The target was protein DsrB from Chimaeribacter.

Target sequence: MQVNDLVTVKTDGGPRREGVILAVEQFNEGVMYLVQLEDYPTGIWFFNEVDSLDGTFVEPRTPPSSS

Starting minibinder sequence: MRRKAFRVLRIFANRYRDDEDVQKIVEKYEQKLRDLVESGESDEAIIALLFDFLYELKEHVPPEQISNFMYFIRRVFGVSSSKFRIYYRLILQ

Co-folded model of the target and the binder:
């Protein structure tokens, strides 16, 4: 996932919300994504843990590129 | 190492660089973190400092941003479930 990708984000108790990636920060424990939402146009940071058991907070809406 | 804690503060500084109140809070906590590192304080003290930082920031940033960083800190710094619930209730109610 990269900047400008369309994504969905996990919300607390509600449906997943649609957003756009504005920035990415790499960590050994996972990847943080700054995701633009309708009510937060400057974005909210979300953290996708490596090996998360409950799924990921940020999921792509576009398929990844083949290599 | 305490570099991840400084990185958290830098991420907030960059994200809210147009907010003078957030900038003042980040500067205050960067100094507190430098003092802790120089004193050789425990990882527990650094974790508490980061949650204090989020508590002060909660009036200036969306609660979702605070919540997401609390979970990040729990995972990355290894906070126990019982301590995490105490901080979560204190900060976000």
């Amino acid at each position: 996932m990269q900047v400008n990708d369309l994504v969905t984000v996990k919300t607390d108790g509600g449906p997943r919300r649609e957003g756009v990636i504005l920035a990415v920060e790499q960590f050994n424990e996972g990847v943080m994504y700054l995701v633009q939402l309708e009510d937060y146009p400057t974005g909210i940071w979300f953290f996708n843990e490596v090996d998360s058991l409950d799924g990921t907070f940020v999921e792509p809406r576009t398929p990844p590129s083949s290599s | 190492m305490r570099r991840k804690a400084f990185r958290v503060l830098r991420i907030f500084a960059n994200r809210y660089r147009d907010d003078e109140d957030v900038q003042k809070i980040v500067e205050k906590y960067e100094q507190k973190l430098r003092d802790l590192v120089e004193s050789g304080e425990s990882d527990e003290a650094i974790i508490a400092l980061l949650f204090d930082f989020l508590y002060e920031l909660k009036e200036h940033v969306p609660p979702e941003q605070i919540s997401n960083f609390m979970y990040f800190i729990r995972r990355v710094f290894g906070v126990s479930s019982s301590k995490f619930r105490i901080y979560y209730r204190l900060i976000l109610q």

All structures and binding changes described here came from a computational model judging predicted interfaces, and none was measured.

As a result of Asn68Gln, in helix 4 of the binder, predicted affinity toward the target was gained. Asn68 had hydrogen-bonded to the backbone of target Trp45 and rested against Phe46. Gln68 bonded instead to the backbone of target Phe47 and lay against Trp45, Phe46 and Phe57, while binder Ile11 lost its contact with target Phe27. The extra methylene probably let the amide reach further along the strand and cover more aromatic surface. This became the best design so far.

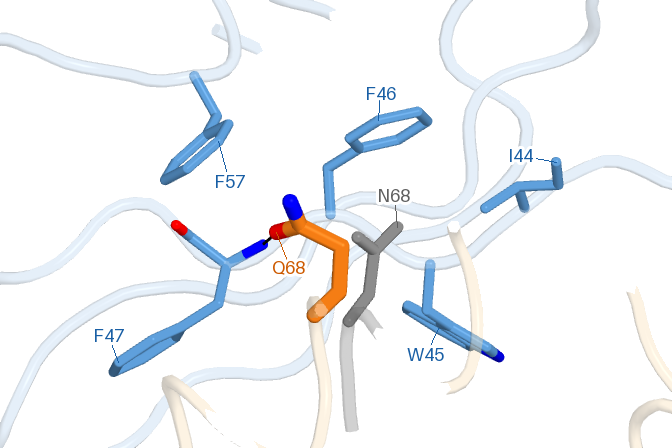
Asn68Gln near target Trp45, Phe46, Phe47 and Phe57, with the old side chain in gray, the new one in orange and target residues in blue. In every panel, a dashed line is a polar contact in that particular model; some don't hold up in repeat predictions, and the text doesn't count them.

The variant combining Pro62Leu and Val76Tyr was affinity-neutral in the model. Leu62, in a binder loop, met target Tyr40 and Ile44 just as proline had. Tyr76, in helix 4, kept valine's contact with target Glu29 and added Phe27. Among other shifts, binder Arg74 gained a salt bridge to target Glu49, and binder Arg75 lost its hydrogen bond to the backbone of target Val50. The added contacts brought no net benefit, and neither mutation was kept.

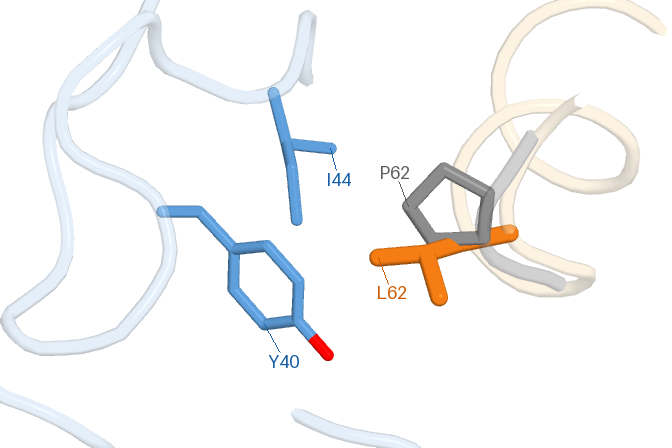
Pro62Leu beside target Tyr40 and Ile44.

The Phe69Asn change hurt predicted binding. Phe69, in helix 4, had sat against Met32 and Trp45 on the target's strands, whereas Asn69 only grazed Met32. A small polar amide was probably a poor cover for this hydrophobic patch, and Phe69 stayed.

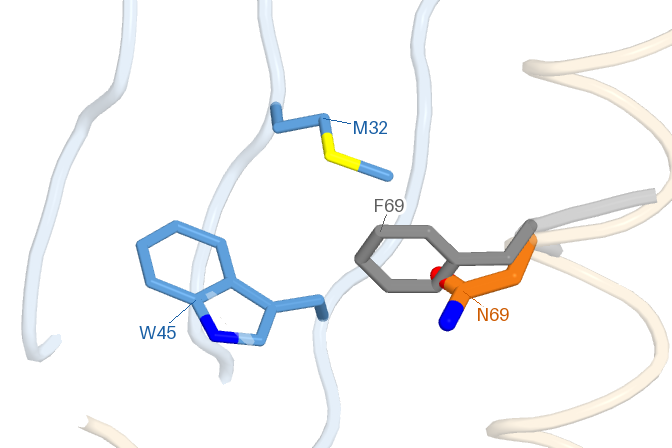
Phe69Asn beside target Met32 and Trp45.

With Arg75Lys, computed affinity was neither gained nor lost. Arg75, in helix 4, had contacted target Glu29, Phe47 and Glu49, forming a salt bridge with Glu49 and a hydrogen bond to the Val50 backbone. Lys75 kept everything but the salt bridge. A long, positive side chain near these glutamates may have been enough without a close ion pair. The best design so far retained arginine.

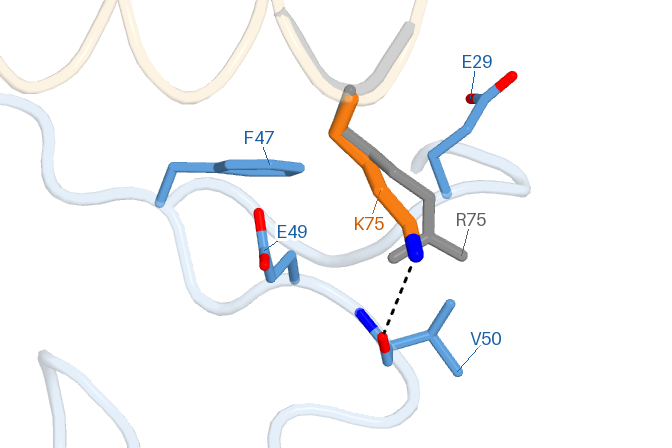
Arg75Lys among target Glu29, Phe47, Glu49 and Val50.

On its own, Pro62Leu was predicted to be an affinity-neutral change. The loop residue again lay against target Tyr40 and Ile44, and binder Ile11 picked up a contact with target Glu25. Either nonpolar side chain seemed adequate here, and proline remained.

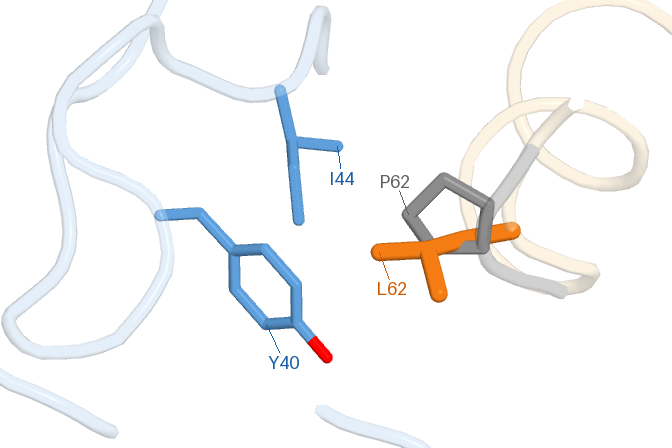
Pro62Leu with target Tyr40 and Ile44.

Together, Arg15Asp and Arg75Tyr hurt modelled binding. In helix 1, Arg15 had hydrogen-bonded to target Thr42 and the Gly43 backbone. Asp15 lost those bonds but stayed against target Trp45 and hydrogen-bonded to it. Tyr75 reached target Leu53 and bonded to Asp54, at the cost of the Glu49 salt bridge, the Val50 bond and the Glu29 contact. Both mutations removed positive charge facing an acidic target, which may explain the loss, though their shares could not be separated. Both were dropped.

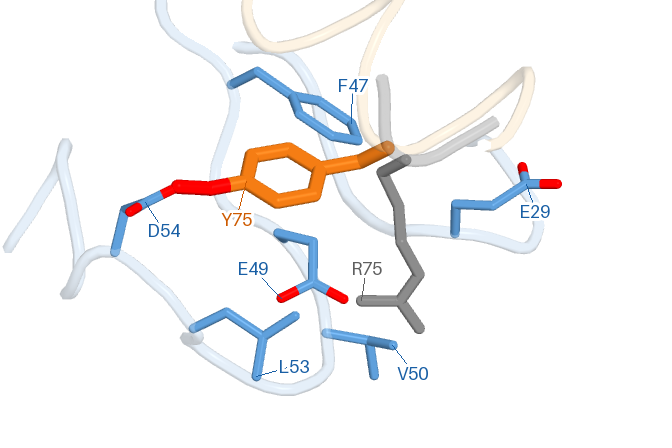
Arg75Tyr among target Glu29, Phe47, Glu49, Val50, Leu53 and Asp54.

As a result of Arg75Asn, a great deal of predicted affinity was lost. Asn75 still touched target Phe47 and Glu49, but the salt bridge became a hydrogen bond, and the links to target Glu29 and Val50 disappeared. Set beside the tolerated lysine, this suggested that the position needed length, positive charge or both. The mutation was discarded.

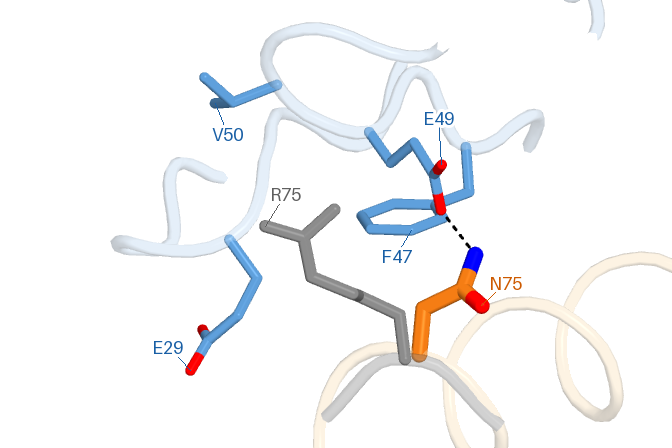
Arg75Asn with target Glu29, Phe47, Glu49 and Val50.

The design carrying Phe69Tyr and Val76Ala was strongly affinity-reducing in the model. Tyr69 still met target Met32 and Trp45, and Ala76 still met target Glu29. Binder Arg75 came away from target Phe47, while helix 1 gained some packing. These contacts did not explain so large a drop. A hydroxyl on a hydrophobic patch or the smaller side chain at 76 could have contributed, and neither mutation was retained.

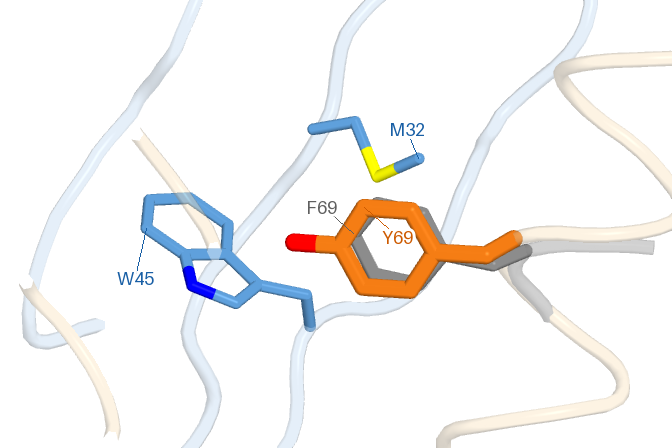
Phe69Tyr beside target Met32 and Trp45.

Phe12Leu and Arg15Val, both in helix 1, helped predicted binding. Phe12 had made no lasting contact with the target, and Leu12 only brushed target Trp45. Val15 gave up arginine's hydrogen bonds to target Thr42 and Gly43 and settled against Leu34 and Trp45. Binder Ile11 also gained a contact with target Glu25 and a hydrogen bond from its own backbone to target Trp45. Smaller nonpolar side chains may have let the helix fit more closely around the tryptophan, although neither mutation was tested alone. Both joined Gln68 in the best design so far.

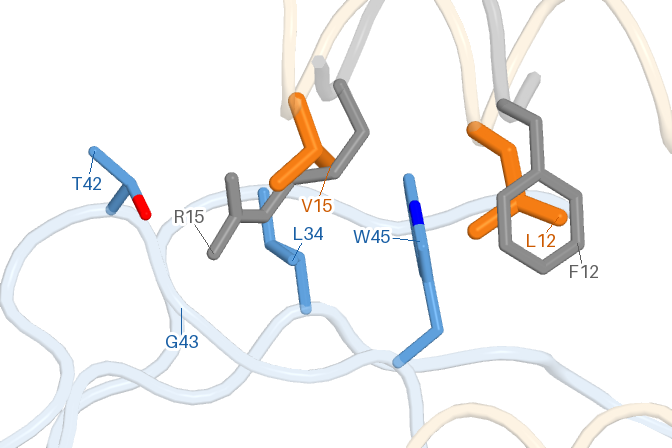
Arg15Val and Phe12Leu with target Leu34, Thr42, Gly43 and Trp45.

With Glu64Lys and Phe69Trp, computed affinity fell steeply. In helix 4, Glu64 had touched target Thr11, Asp12 and Ile44, bonding to the Asp12 backbone despite their like charges, and Phe69 had covered target Met32 and Trp45. The model could not place this design reliably, so its contacts were unknown. Tryptophan may have been too bulky, but the charge reversal could also have been responsible. Both were rejected.

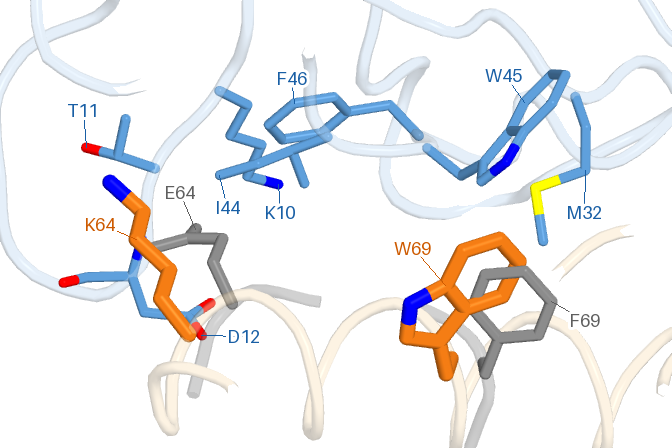
Glu64Lys and Phe69Trp laid onto the earlier design's pose, with target Thr11, Asp12, Met32, Ile44 and Trp45.

The variant with Tyr71Leu and Arg75His was predicted to be affinity-reducing. Leu71, in helix 4, preserved tyrosine's contact with target Phe57. His75 stayed against target Glu29, Phe47 and Glu49 but made neither the salt bridge nor the Val50 bond, and binder Ser67 lost its hydrogen bond to target Asp12. A shorter, mostly uncharged histidine was a plausible cause, though the loss of the ring at 71 may also have mattered. Neither was carried forward.

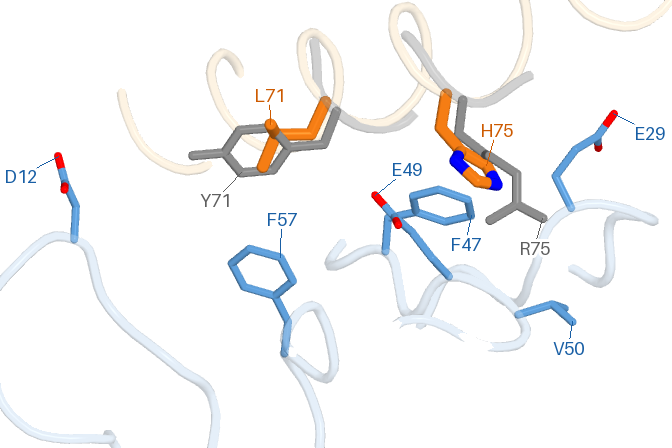
Arg75His and Tyr71Leu with target Asp12, Glu29, Phe47, Glu49, Val50 and Phe57.

The Phe72Tyr and Arg75Glu changes badly hurt modelled binding. Phe72, in helix 4, had nestled among target Phe27, Met32 and Phe47, and Arg75 had paired with target Glu49. No trustworthy arrangement of the new complex emerged. On chemical grounds, Glu75 might have been repelled by the target's glutamates, and the Tyr72 hydroxyl might have been costly to bury. The best design so far was unchanged.

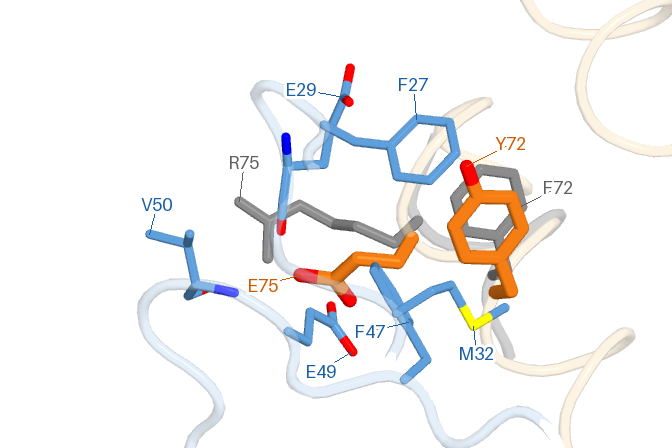
Arg75Glu and Phe72Tyr laid onto the earlier design's pose, with target Phe27, Glu29, Met32, Phe47 and Glu49.

As a result of Pro62Arg and Phe72Thr, predicted affinity was lost. Arg62 hydrogen-bonded to target Tyr40 but left Ile44. Thr72 still touched target Met32 and Phe47 but fell short of Phe27. Binder Ile11 and Val76 both gained contact with target Phe27, yet the design did not recover. An underfilled hydrophobic site was one likely cause and the altered loop another, and both mutations were set aside.

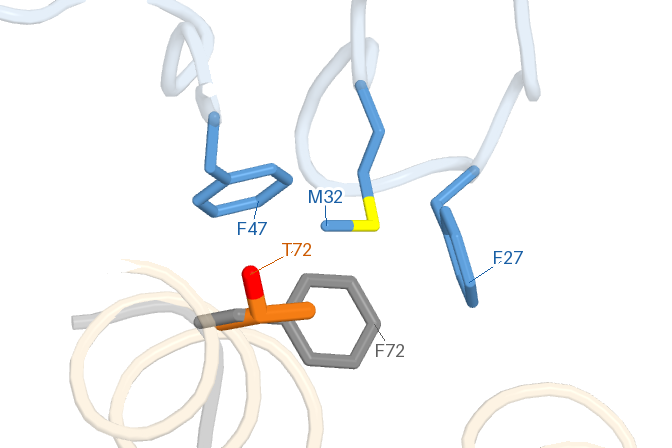
Phe72Thr among target Phe27, Met32 and Phe47.

In the modelled complex, Arg7Leu was a strongly affinity-reducing change. From helix 1, Arg7 had formed a salt bridge with target Glu25, bonded to the Gln26 backbone and lain along Phe27. With leucine the binder shifted, bringing Leu7 against target Phe27, Glu29 and Phe47. Binder Lys4 switched its salt bridge from target Glu29 to Glu49, and the backbone of binder Ile11 lost its bond to target Trp45. Arginine's polar contacts appeared to hold the helix in register, and it was kept.

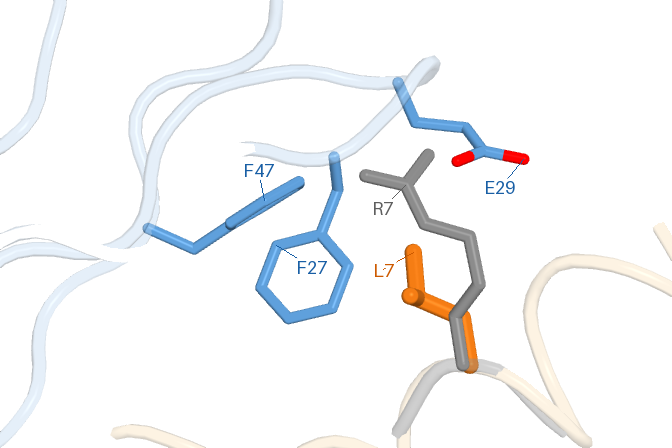
Arg7Leu with the old binder laid onto the new pose, beside target Phe27, Glu29 and Phe47.

Ile11Phe and Pro62Phe together hurt predicted binding. In helix 1, Phe11 added target Phe27 and Met32 to isoleucine's contacts with Glu25 and Trp45, but its backbone no longer bonded to Trp45. Phe62 touched the same residues as proline. Binder Val15 came off target Leu34, binder Phe69 came off target Trp45, and binder Ser67 lost its bond to target Asp12. The added bulk may have pushed other residues out of place, and neither mutation was adopted.

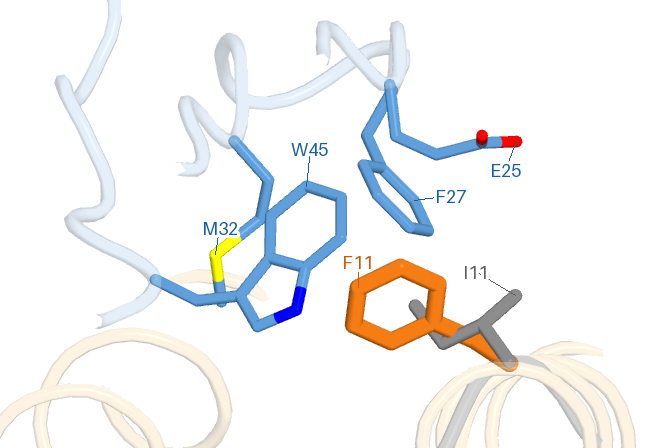
Ile11Phe with the old binder laid onto the new pose, beside target Glu25, Phe27, Met32 and Trp45.

With Gln65Met and Arg75Ala, computed affinity was lost. Met65, in helix 4, still lay against target Ile44 and Trp45 but lacked the amide that had bonded to the Trp45 backbone. Ala75 kept arginine's packing partners without its bonds to target Glu49 and Val50. Binder Arg74 gained a salt bridge to target Asp54, while binder Arg7 and Ser67 lost hydrogen bonds. The missing polar interactions at either mutated site could have accounted for the result, and both mutations were dropped.

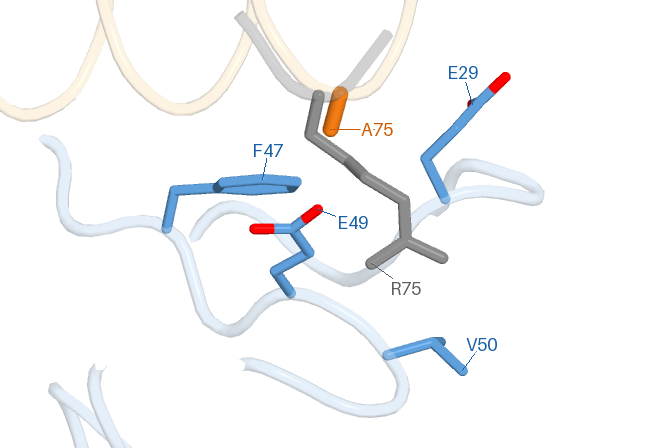
Arg75Ala among target Glu29, Phe47, Glu49 and Val50.

The variant combining Ala13Gly and Arg75Lys was predicted to be affinity-enhancing. Position 13, in helix 1, had no persistent target contact before or after. Lys75 lay against target Glu29, Phe47 and Glu49, this time keeping the salt bridge and losing the Val50 bond. The contacts did not explain the gain. Lysine alone had been neutral in an earlier background, so the glycine, the intervening helix 1 mutations or their combination with lysine may have mattered. Both mutations entered the best design so far.

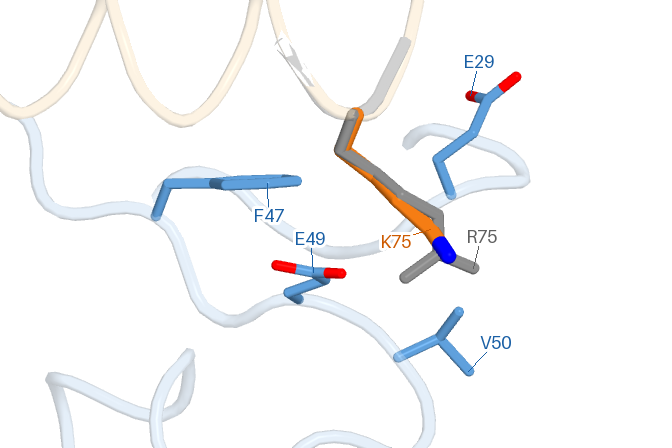
Arg75Lys beside target Glu29, Phe47, Glu49 and Val50.

The Phe72Leu change hurt modelled binding. Leu72 touched target Phe27, Met32 and Phe47, as phenylalanine had. Binder Ile11 and Val76 gained contact with target Phe27, while binder Ser67 lost its bond to target Asp12 and the charge of binder Glu64 moved away from that aspartate. A broad ring probably filled the site between the target's phenylalanines better than a branched chain, and Phe72 stayed.

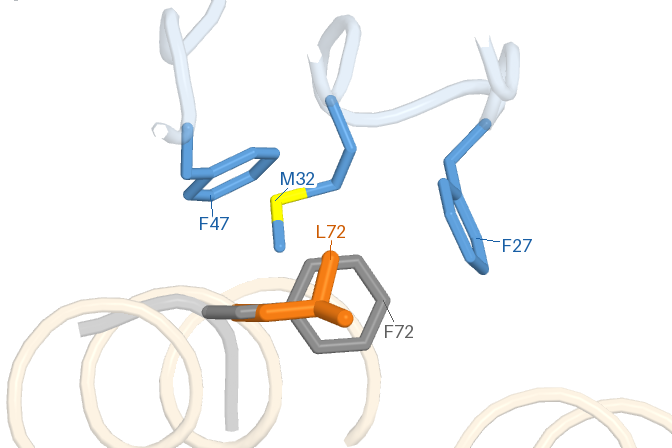
Phe72Leu among target Phe27, Met32 and Phe47.

The best design overall carried Phe12Leu, Ala13Gly, Arg15Val, Asn68Gln and Arg75Lys. It was predicted to bind far better than the starting design, and its interface was modelled with confidence.

Final sequence: MRRKAFRVLRILGNVYRDDEDVQKIVEKYEQKLRDLVESGESDEAIIALLFDFLYELKEHVPPEQISQFMYFIRKVFGVSSSKFRIYYRLILQ

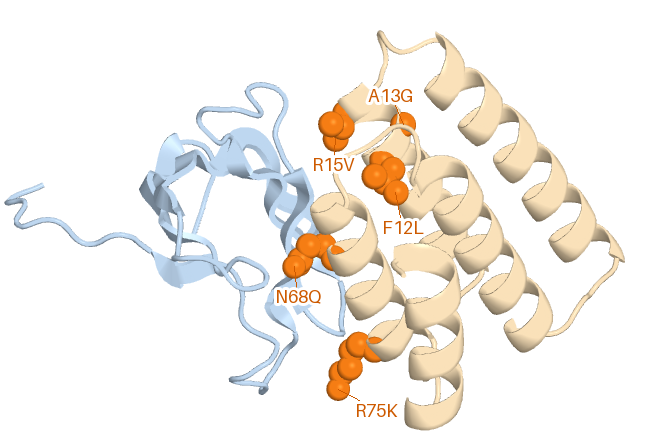
The whole final complex, with the target in pale blue, the binder in pale orange and the side chains that differ from the start as orange spheres.

Overall, the predictions favored a binder that covered the target's hydrophobic strands with helices 1 and 4 and met the nearby glutamates with positive charge. In helix 4, they favored phenylalanine at 69, against target Met32 and Trp45, and at 72, among target Phe27, Met32 and Phe47. Glutamines at binder positions 65 and 68 supplied hydrogen bonds to the target's backbone, with the more direct evidence for 68. Binder position 7 did best with arginine facing target Glu25, and position 75 with lysine or arginine facing target Glu49. Around target Trp45, the preferred helix 1 had aliphatic residues at 11, 12 and 15, though these were only varied in pairs of mutations. Binder position 62 accepted proline or leucine.

The predictions argued against leucine at 7, short, uncharged or acidic residues at 75, and smaller side chains at 69 or 72. Designs with tyrosine at 69 or 72, tryptophan at 69 or phenylalanine at 11 also fared worse, although each carried a second mutation. New contacts alone were a poor guide, since several designs gained them and still lost predicted affinity.